Client: The site on ComFB, a late competence development protein from Thiomicrospira, mixes oily side chains with acids, bases and histidines. How does a minibinder cover such a surface without stranding polar groups away from water?

The target sequence is: MAFDAIQNYYEKLVFDEIVQHYWTHELSEDELEDIACIALNTMSPRYIRHHVDLCFFMSQEERNRMVDEVKIAVAFAYKKVFS

The starting design, 94 residues long, is: SALLRAYVRYNLRFFKRNVVDANRRFAALGLADRVRVRLVIFRNENGIVDFEAYLQIGDRIIDLDSIDPSEAEKYRPIHPGPEMTFAEALAALQ

Computed backbone of the complex, before any changes:
């Protein structure tokens, strides 16, 4: 129970990026999971307890930087899986 | 496709989890009854069904979606996002 509430904020962003930009690439579940793991492991994680708190306090500038970081990380991960 | 169906299921669970948590957070502050929720379901330019959730308290709007805001203008809503209480929003996410 102690850690059920802990999540890495980047997890949703990574899945969003994979689906939104690579949906036509016919990724298998294994490929999706490999790409996600590699991408998440290339970033400094942002562990949080309350998603709403982060959304409330985060600036748009910080949000944009995180999205850009995810795009770079997912592109790198995609190349690693398909190299 | 299987990927797109997985994405819909993930988003429903993601927003339900975080709306439940937001309700608890605001209830602990005695503010839950002042919050209004908008759940927007839309289809983007690629035909992908996607989700946004907004919380409003007073003049403050909190966007629970992590999608790049610059792409939001490309979307047409399937569900126009009426204002709801937390209870109504949680029922809608069942």
């Amino acid at each position: 129970m102690a850690f059920d509430a802990i999540q890495n904020y980047y997890e949703k962003l990574v899945f969003d990026e994979i689906v939104q930009h690579y949906w036509t690439h016919e990724l298998s579940e294994d490929e999706l999971e490999d790409i996600a793991c590699i991408a998440l492991n290339t970033m400094s994680p942002r562990y949080i307890r309350h998603h709403v708190d982060l959304c409330f306090f985060m600036s748009q500038e910080e949000r944009n930087r995180m999205v850009d970081e995810v795009k770079i990380a997912v592109a790198f991960a995609y190349k690693k899986v398909f190299s | 496709s299987a990927l797109l169906r997985a994405y819909v299921r993930y988003n429903l669970r993601f927003f339900k989890r975080n709306v439940v948590d937001a309700n608890r957070r605001f209830a602990a502050l005695g503010l839950a009854d002042r919050v209004r929720v908008r759940l927007v379901i839309f289809r983007n330019e690629n035909g992908i069904v996607d989700f946004e959730a907004y919380l409003q308290i007073g003049d403050r709007i909190i966007d629970l979606d992590s999608i790049d805001p610059s792409e939001a203008e490309k979307y047409r809503p399937i569900h126009p996002g009426p204002e709801m209480t937390f209870a109504e929003a949680l029922a809608a996410l069942q």

Consultant: Single changes let us examine that, each judged against the working design, meaning the best so far. All the structures and binding effects we discuss are computed, not measured.

Client: Binder Ile62, on the third strand, rests against target Val52, Cys55 and Phe56. Does I62A raise, lower or preserve binding?

Consultant: It is predicted to preserve it. Alanine loses Val52 but still meets Cys55 and Phe56, and binder Phe26 now reaches Phe56, perhaps making up for the lost bulk. The working design keeps isoleucine.

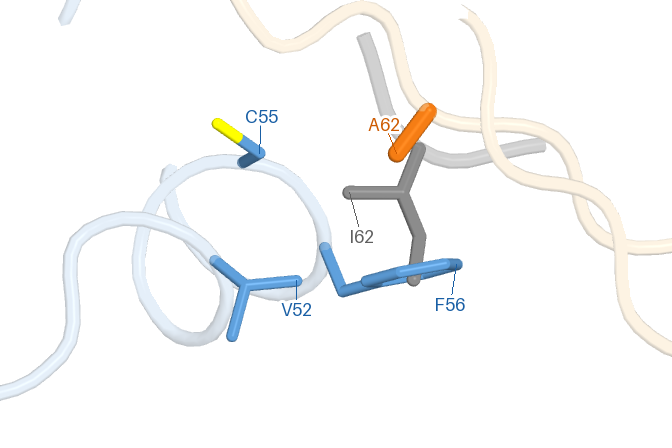
I62A beside target Val52, Cys55 and Phe56, with the old side chain gray, the new one orange and target residues blue. Here and below, any dashes link polar atoms that lie close in one sampled model; only those that persist from model to model count as bonds in the text.

Client: If I62E were adopted, putting an acid at that same patch, would it be worth keeping?

Consultant: No, predicted binding declines. Glutamate finds no lasting contact, the binder shifts, and its Asn44 and Arg60 lose hydrogen bonds to target Gln20 and the Phe56 backbone. A carboxylate probably gains too little on this oily patch to give up its water.

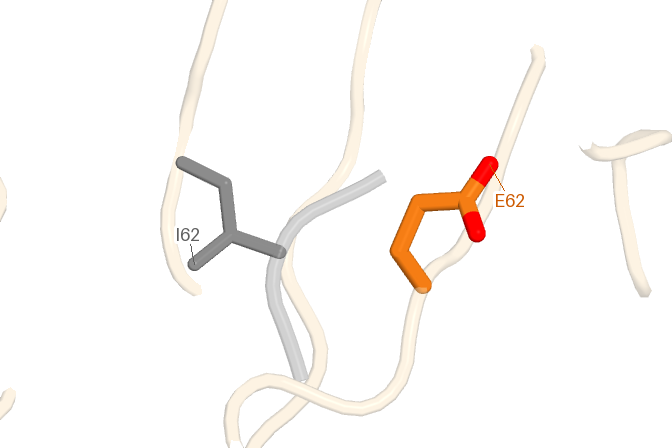
I62E, with the old binder laid onto the new pose and no target residue near enough to draw.

Client: Binder Glu71, on the second helix, only grazes target Lys71. Would E71F hurt the binder's grip?

Consultant: Yes, it is expected to weaken binding. The ring finds no regular partner, and binder Asn44 and Arg60 let go of target Gln20 and Phe56. Removing an acid near a lysine may cost some attraction, even without close contact.

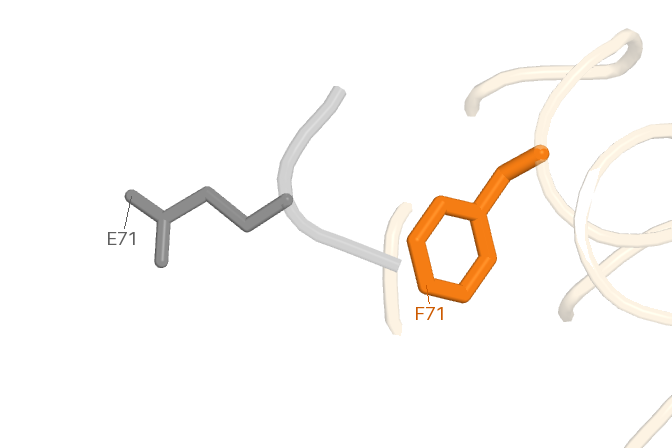
E71F, with the old binder laid onto the new pose and no target residue in range.

Client: Binder Leu3, early in the first helix, lies against target Val19 and Leu32. Where does L3I stand relative to the working design?

Consultant: Level with it in the predictions, so leucine stays. Isoleucine keeps target Leu32 and trades Val19 for Leu27 and Glu29, apparently an even exchange between similar hydrophobic side chains.

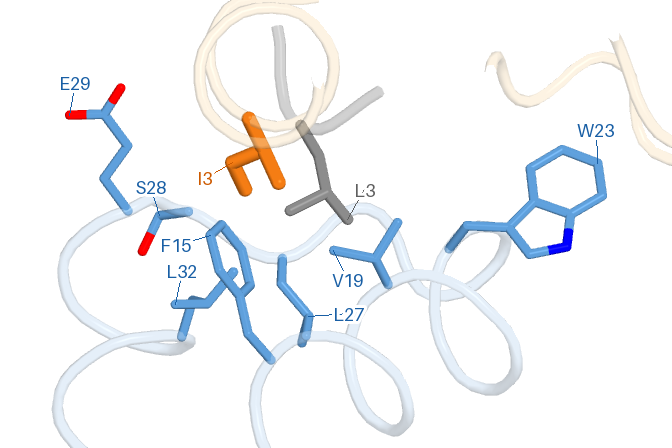
L3I among target residues including Val19, Leu27, Glu29 and Leu32.

Client: Binder Phe42, on the first strand, has no persistent contact with the target. True or false: F42I makes a weaker binder.

Consultant: False, the modelled binding gets stronger, and F42I enters the working design. Isoleucine has no regular target contact either, but binder Arg17 now meets target Asp4 and Ala5, and binder Asp21 also meets Ala5. Altered packing within the binder might adjust the first helix, though the contacts don't establish a cause.

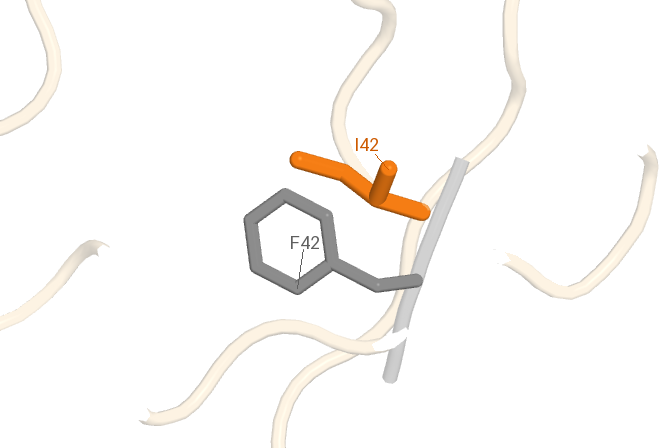
F42I, with no target residue close enough to show.

Client: Binder Phe14, in the first helix, sits against target Lys12 and His51. My claim is that the F14N variant and the working design bind about equally. True or false?

Consultant: False; the variant is predicted to bind worse. Asparagine merely brushes Lys12, binder Asn18 loses its hydrogen bond to target Gln7, and binder Arg17 leaves target Asp4 and Ala5. A small amide probably cannot cover the lysine's carbon chain and the histidine as the ring does.

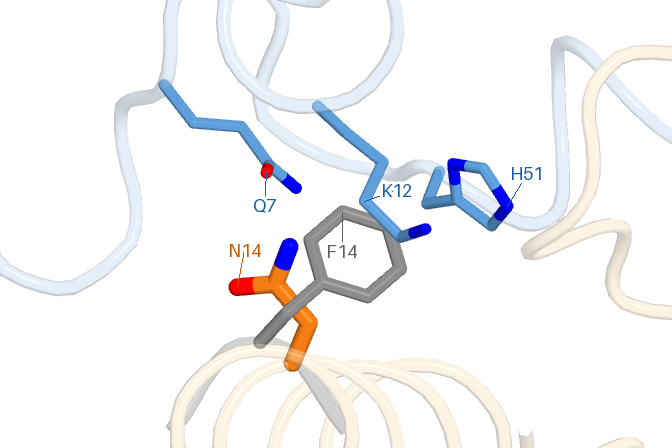
F14N with target Gln7, Lys12 and His51.

Client: F14Q offers a longer amide in place of that ring. Does binding rise, fall or hold?

Consultant: The computed binding falls. Glutamine hydrogen-bonds to target Gln7, but binder Asn18 loses its own bond there, and position 14 no longer covers Lys12 or His51. Moving a hydrogen bond around seems poor compensation for lost packing.

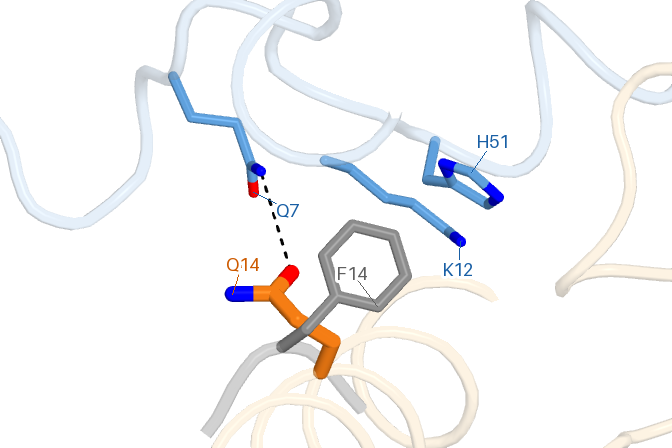
F14Q with target Gln7, Lys12 and His51.

Client: F14G removes the side chain facing Lys12 and His51 altogether. Would that be worth adopting?

Consultant: No, predicted binding declines sharply. Glycine makes no sustained contact, and the bond from binder Asn18 to target Gln7 disappears again. Glycine also tends to loosen helices, which may explain why it fares worse than either amide. Phe14 stays.

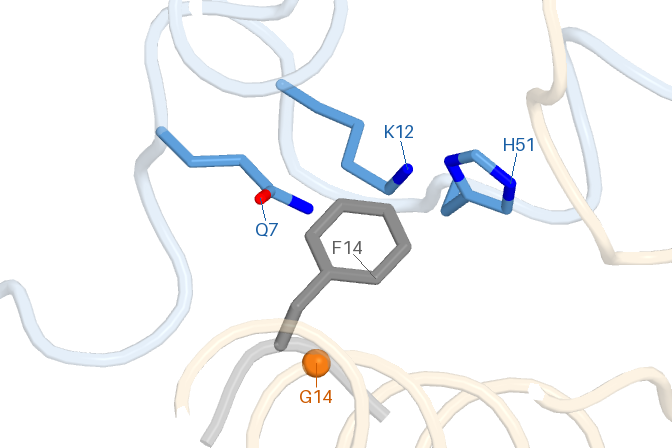
F14G with target Gln7, Lys12 and His51.

Client: Back to binder Ile62, against target Val52, Cys55 and Phe56. Would I62Y hurt the grip?

Consultant: Yes, it is predicted to weaken it severely. No reliable bound arrangement emerges, so I cannot describe new contacts. With alanine tolerated and glutamate unfavorable, I infer a nonpolar space too cramped for tyrosine.

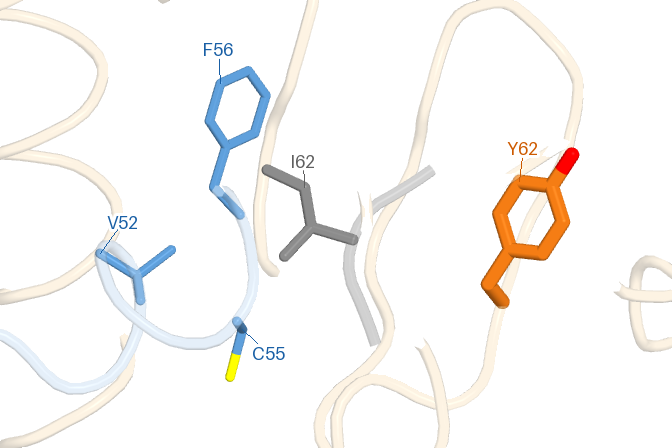
I62Y laid onto the earlier design's pose, beside target Val52, Cys55 and Phe56.

Client: Binder Arg25, in the first helix, lies along target His50 and Val52 and forms a salt bridge with Asp53. Where does R25E stand against the working design?

Consultant: Far behind in predicted binding, with no trustworthy placement on the target. Reversing the charge would put an acid beside Asp53, plausibly turning attraction into repulsion.

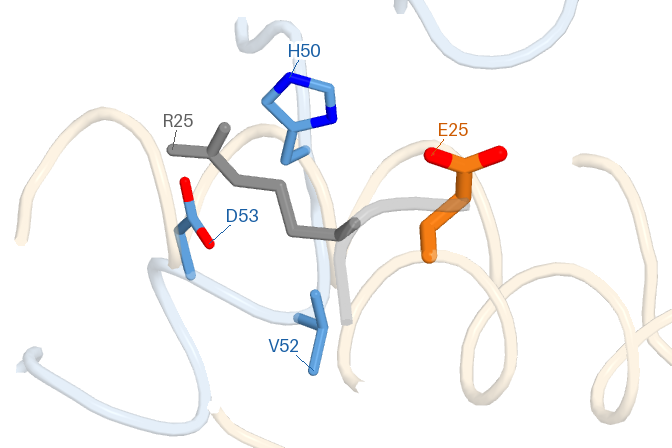
R25E laid onto the earlier design's pose, beside target His50, Val52 and Asp53.

Client: R25S replaces that same bridging arginine with something small and neutral. True or false: it weakens binding.

Consultant: True, the prediction is much weaker binding, again without a dependable bound structure. Repulsion therefore cannot be the whole explanation at this position. Serine presumably lacks both the charge to pair with Asp53 and the reach to cover His50 and Val52.

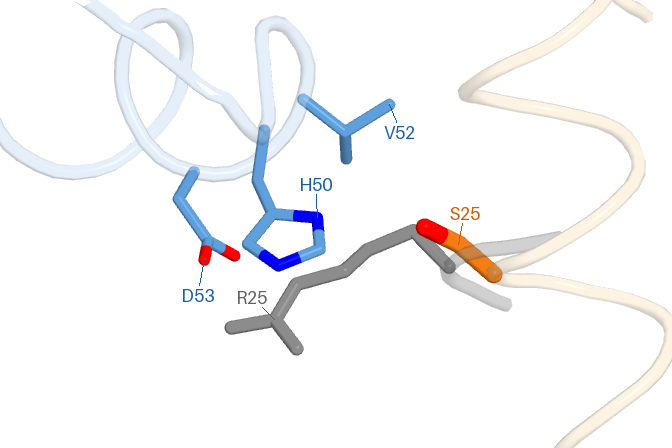
R25S with target His50, Val52 and Asp53.

Client: Binder Ala72, on the second helix, has no regular partner on the target. I claim that A72R leaves binding about the same. True or false?

Consultant: False; the variant is predicted to bind better, so A72R joins F42I in the working design. The arginine makes no lasting target contact itself. Binder Glu71 gains a hydrogen bond to target His21 and binder Ser66 meets target Tyr9, while the contacts with target Asp4 and Ala5 go. The benefit looks indirect, perhaps a repositioning of the second helix and the loop before it.

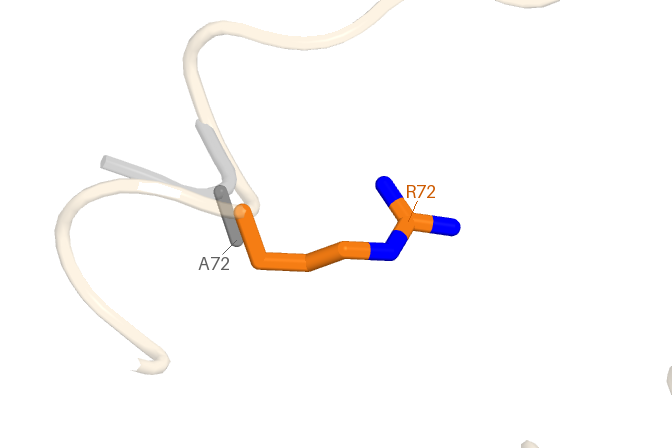
A72R, with no target residue near enough to draw.

Client: R25T puts a branched side chain where binder Arg25 meets target His50, Val52 and Asp53. Does it raise, lower or preserve binding?

Consultant: It lowers predicted binding greatly. Threonine keeps only Val52. Binder Asp21 gains a hydrogen bond to the backbone of target His51, apparently too little in return. Like glutamate and serine, threonine suggests that this position needs arginine's combination of length and positive charge.

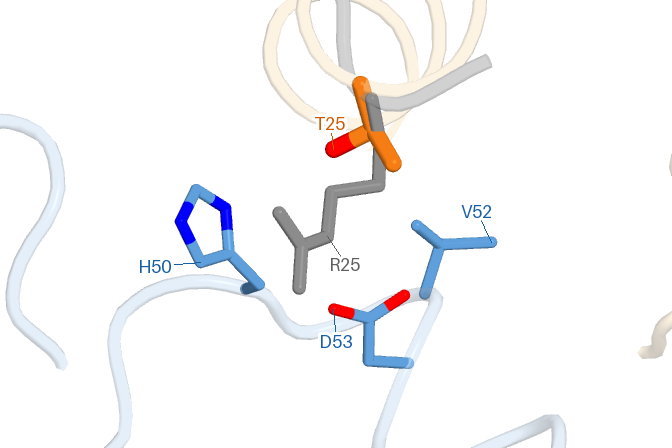
R25T with target His50, Val52 and Asp53.

Client: Binder Asn46, in a loop, leans on target Trp23. Would N46R be worth keeping?

Consultant: No, modelled binding declines. Arginine retains Trp23 and adds a hydrogen bond to the backbone of target Gln20, but binder Glu71 and Tyr75 lose theirs to target His21 and Gln20. The new bond may come at the expense of more useful ones.

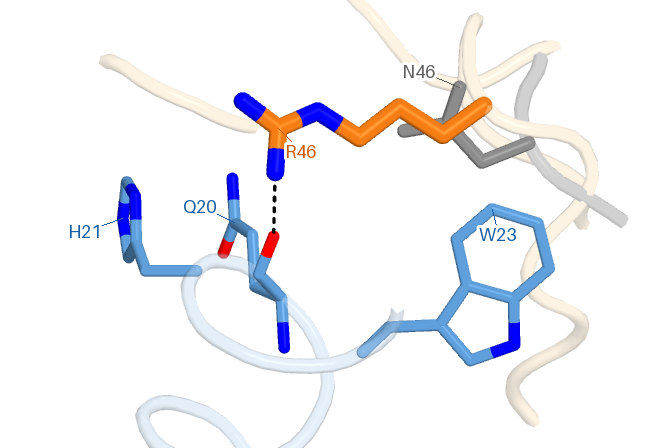
N46R with target Gln20, His21 and Trp23.

Client: Binder Asn11, in the first helix, hydrogen-bonds to target Lys12. Would N11Q hurt the grip?

Consultant: Yes, the predicted loss is large. Glutamine only skims target Lys12 and Asp16, and binder Asp50 also loses its salt bridge to Lys12. The amide chemistry is unchanged, so the extra methylene probably spoils a precise arrangement around that lysine.

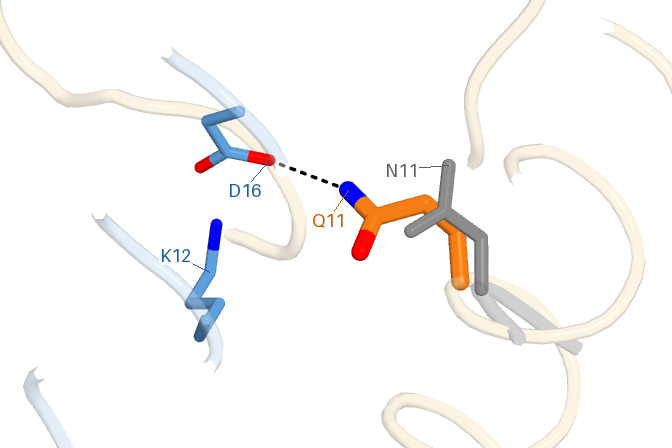
N11Q with target Lys12 and Asp16.

Client: Binder Asp68, in a loop, touches target Val67 and forms a salt bridge with target Lys71. Where does D68E stand relative to the working design?

Consultant: About level, as computed, so aspartate stays. Glutamate keeps Val67 but loses the bridge, while the backbones of binder Ser66 and Ile67 gain hydrogen bonds to target Arg63. The gains and losses may roughly cancel.

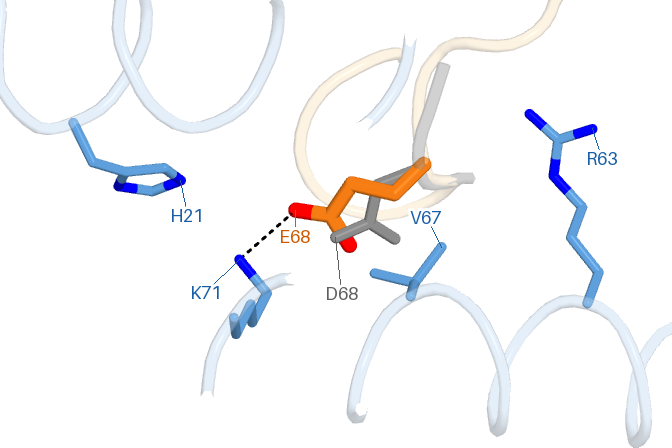
D68E with target His21, Arg63, Val67 and Lys71.

Client: Binder Tyr75, also in a loop, hydrogen-bonds to target Gln20. True or false: Y75L makes a weaker binder.

Consultant: True, it is expected to bind more weakly. Leucine has no hydroxyl for that bond and finds no other steady partner, and binder Glu71 loses its bond to target His21. Tyrosine may help hold this edge of the interface together.

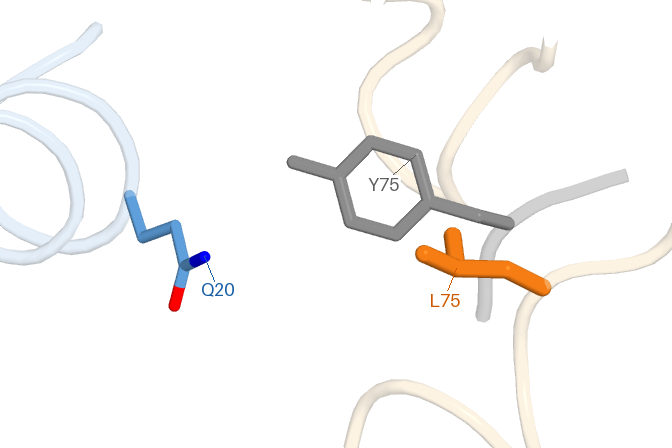
Y75L with target Gln20.

Client: Which design comes out best overall?

Consultant: The one carrying F42I and A72R. Its predicted binding is far better than the starting design's, and its interface is modelled with confidence.

Its sequence is: SALLRAYVRYNLRFFKRNVVDANRRFAALGLADRVRVRLVIIRNENGIVDFEAYLQIGDRIIDLDSIDPSEREKYRPIHPGPEMTFAEALAALQ

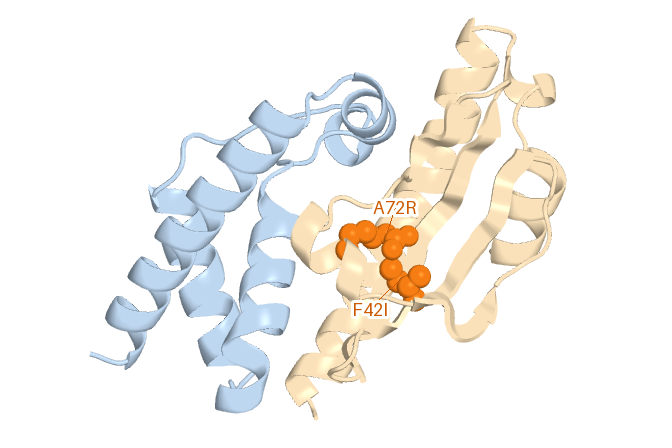
The whole final complex, with the target pale blue, the binder pale orange and the F42I and A72R side chains as orange spheres.

Client: So what does this target want from a binder?

Consultant: The predictions favor a first helix with a long, positive side chain at 25 for target His50, Val52 and Asp53, a phenyl ring at 14 against target Lys12 and His51, and a short amide at 11 for Lys12. They favor a modest nonpolar residue at binder position 62 against target Cys55 and Phe56, and polar partners for target His21 and Gln20, supplied by binder Glu71 and Tyr75. Positions 3 and 68 tolerate the conservative changes tried. Binder Ile42 and Arg72 improve predicted binding without steadily touching the target, so positions outside the contact surface deserve attention too.

The predictions argue against an acid or a bulky ring at 62, amides or glycine at 14, short or acidic residues at 25, and a longer amide at 11. They also disfavor hydrophobic replacements at 71 and 75, and an arginine at 46, whose new hydrogen bond comes with the loss of others nearby.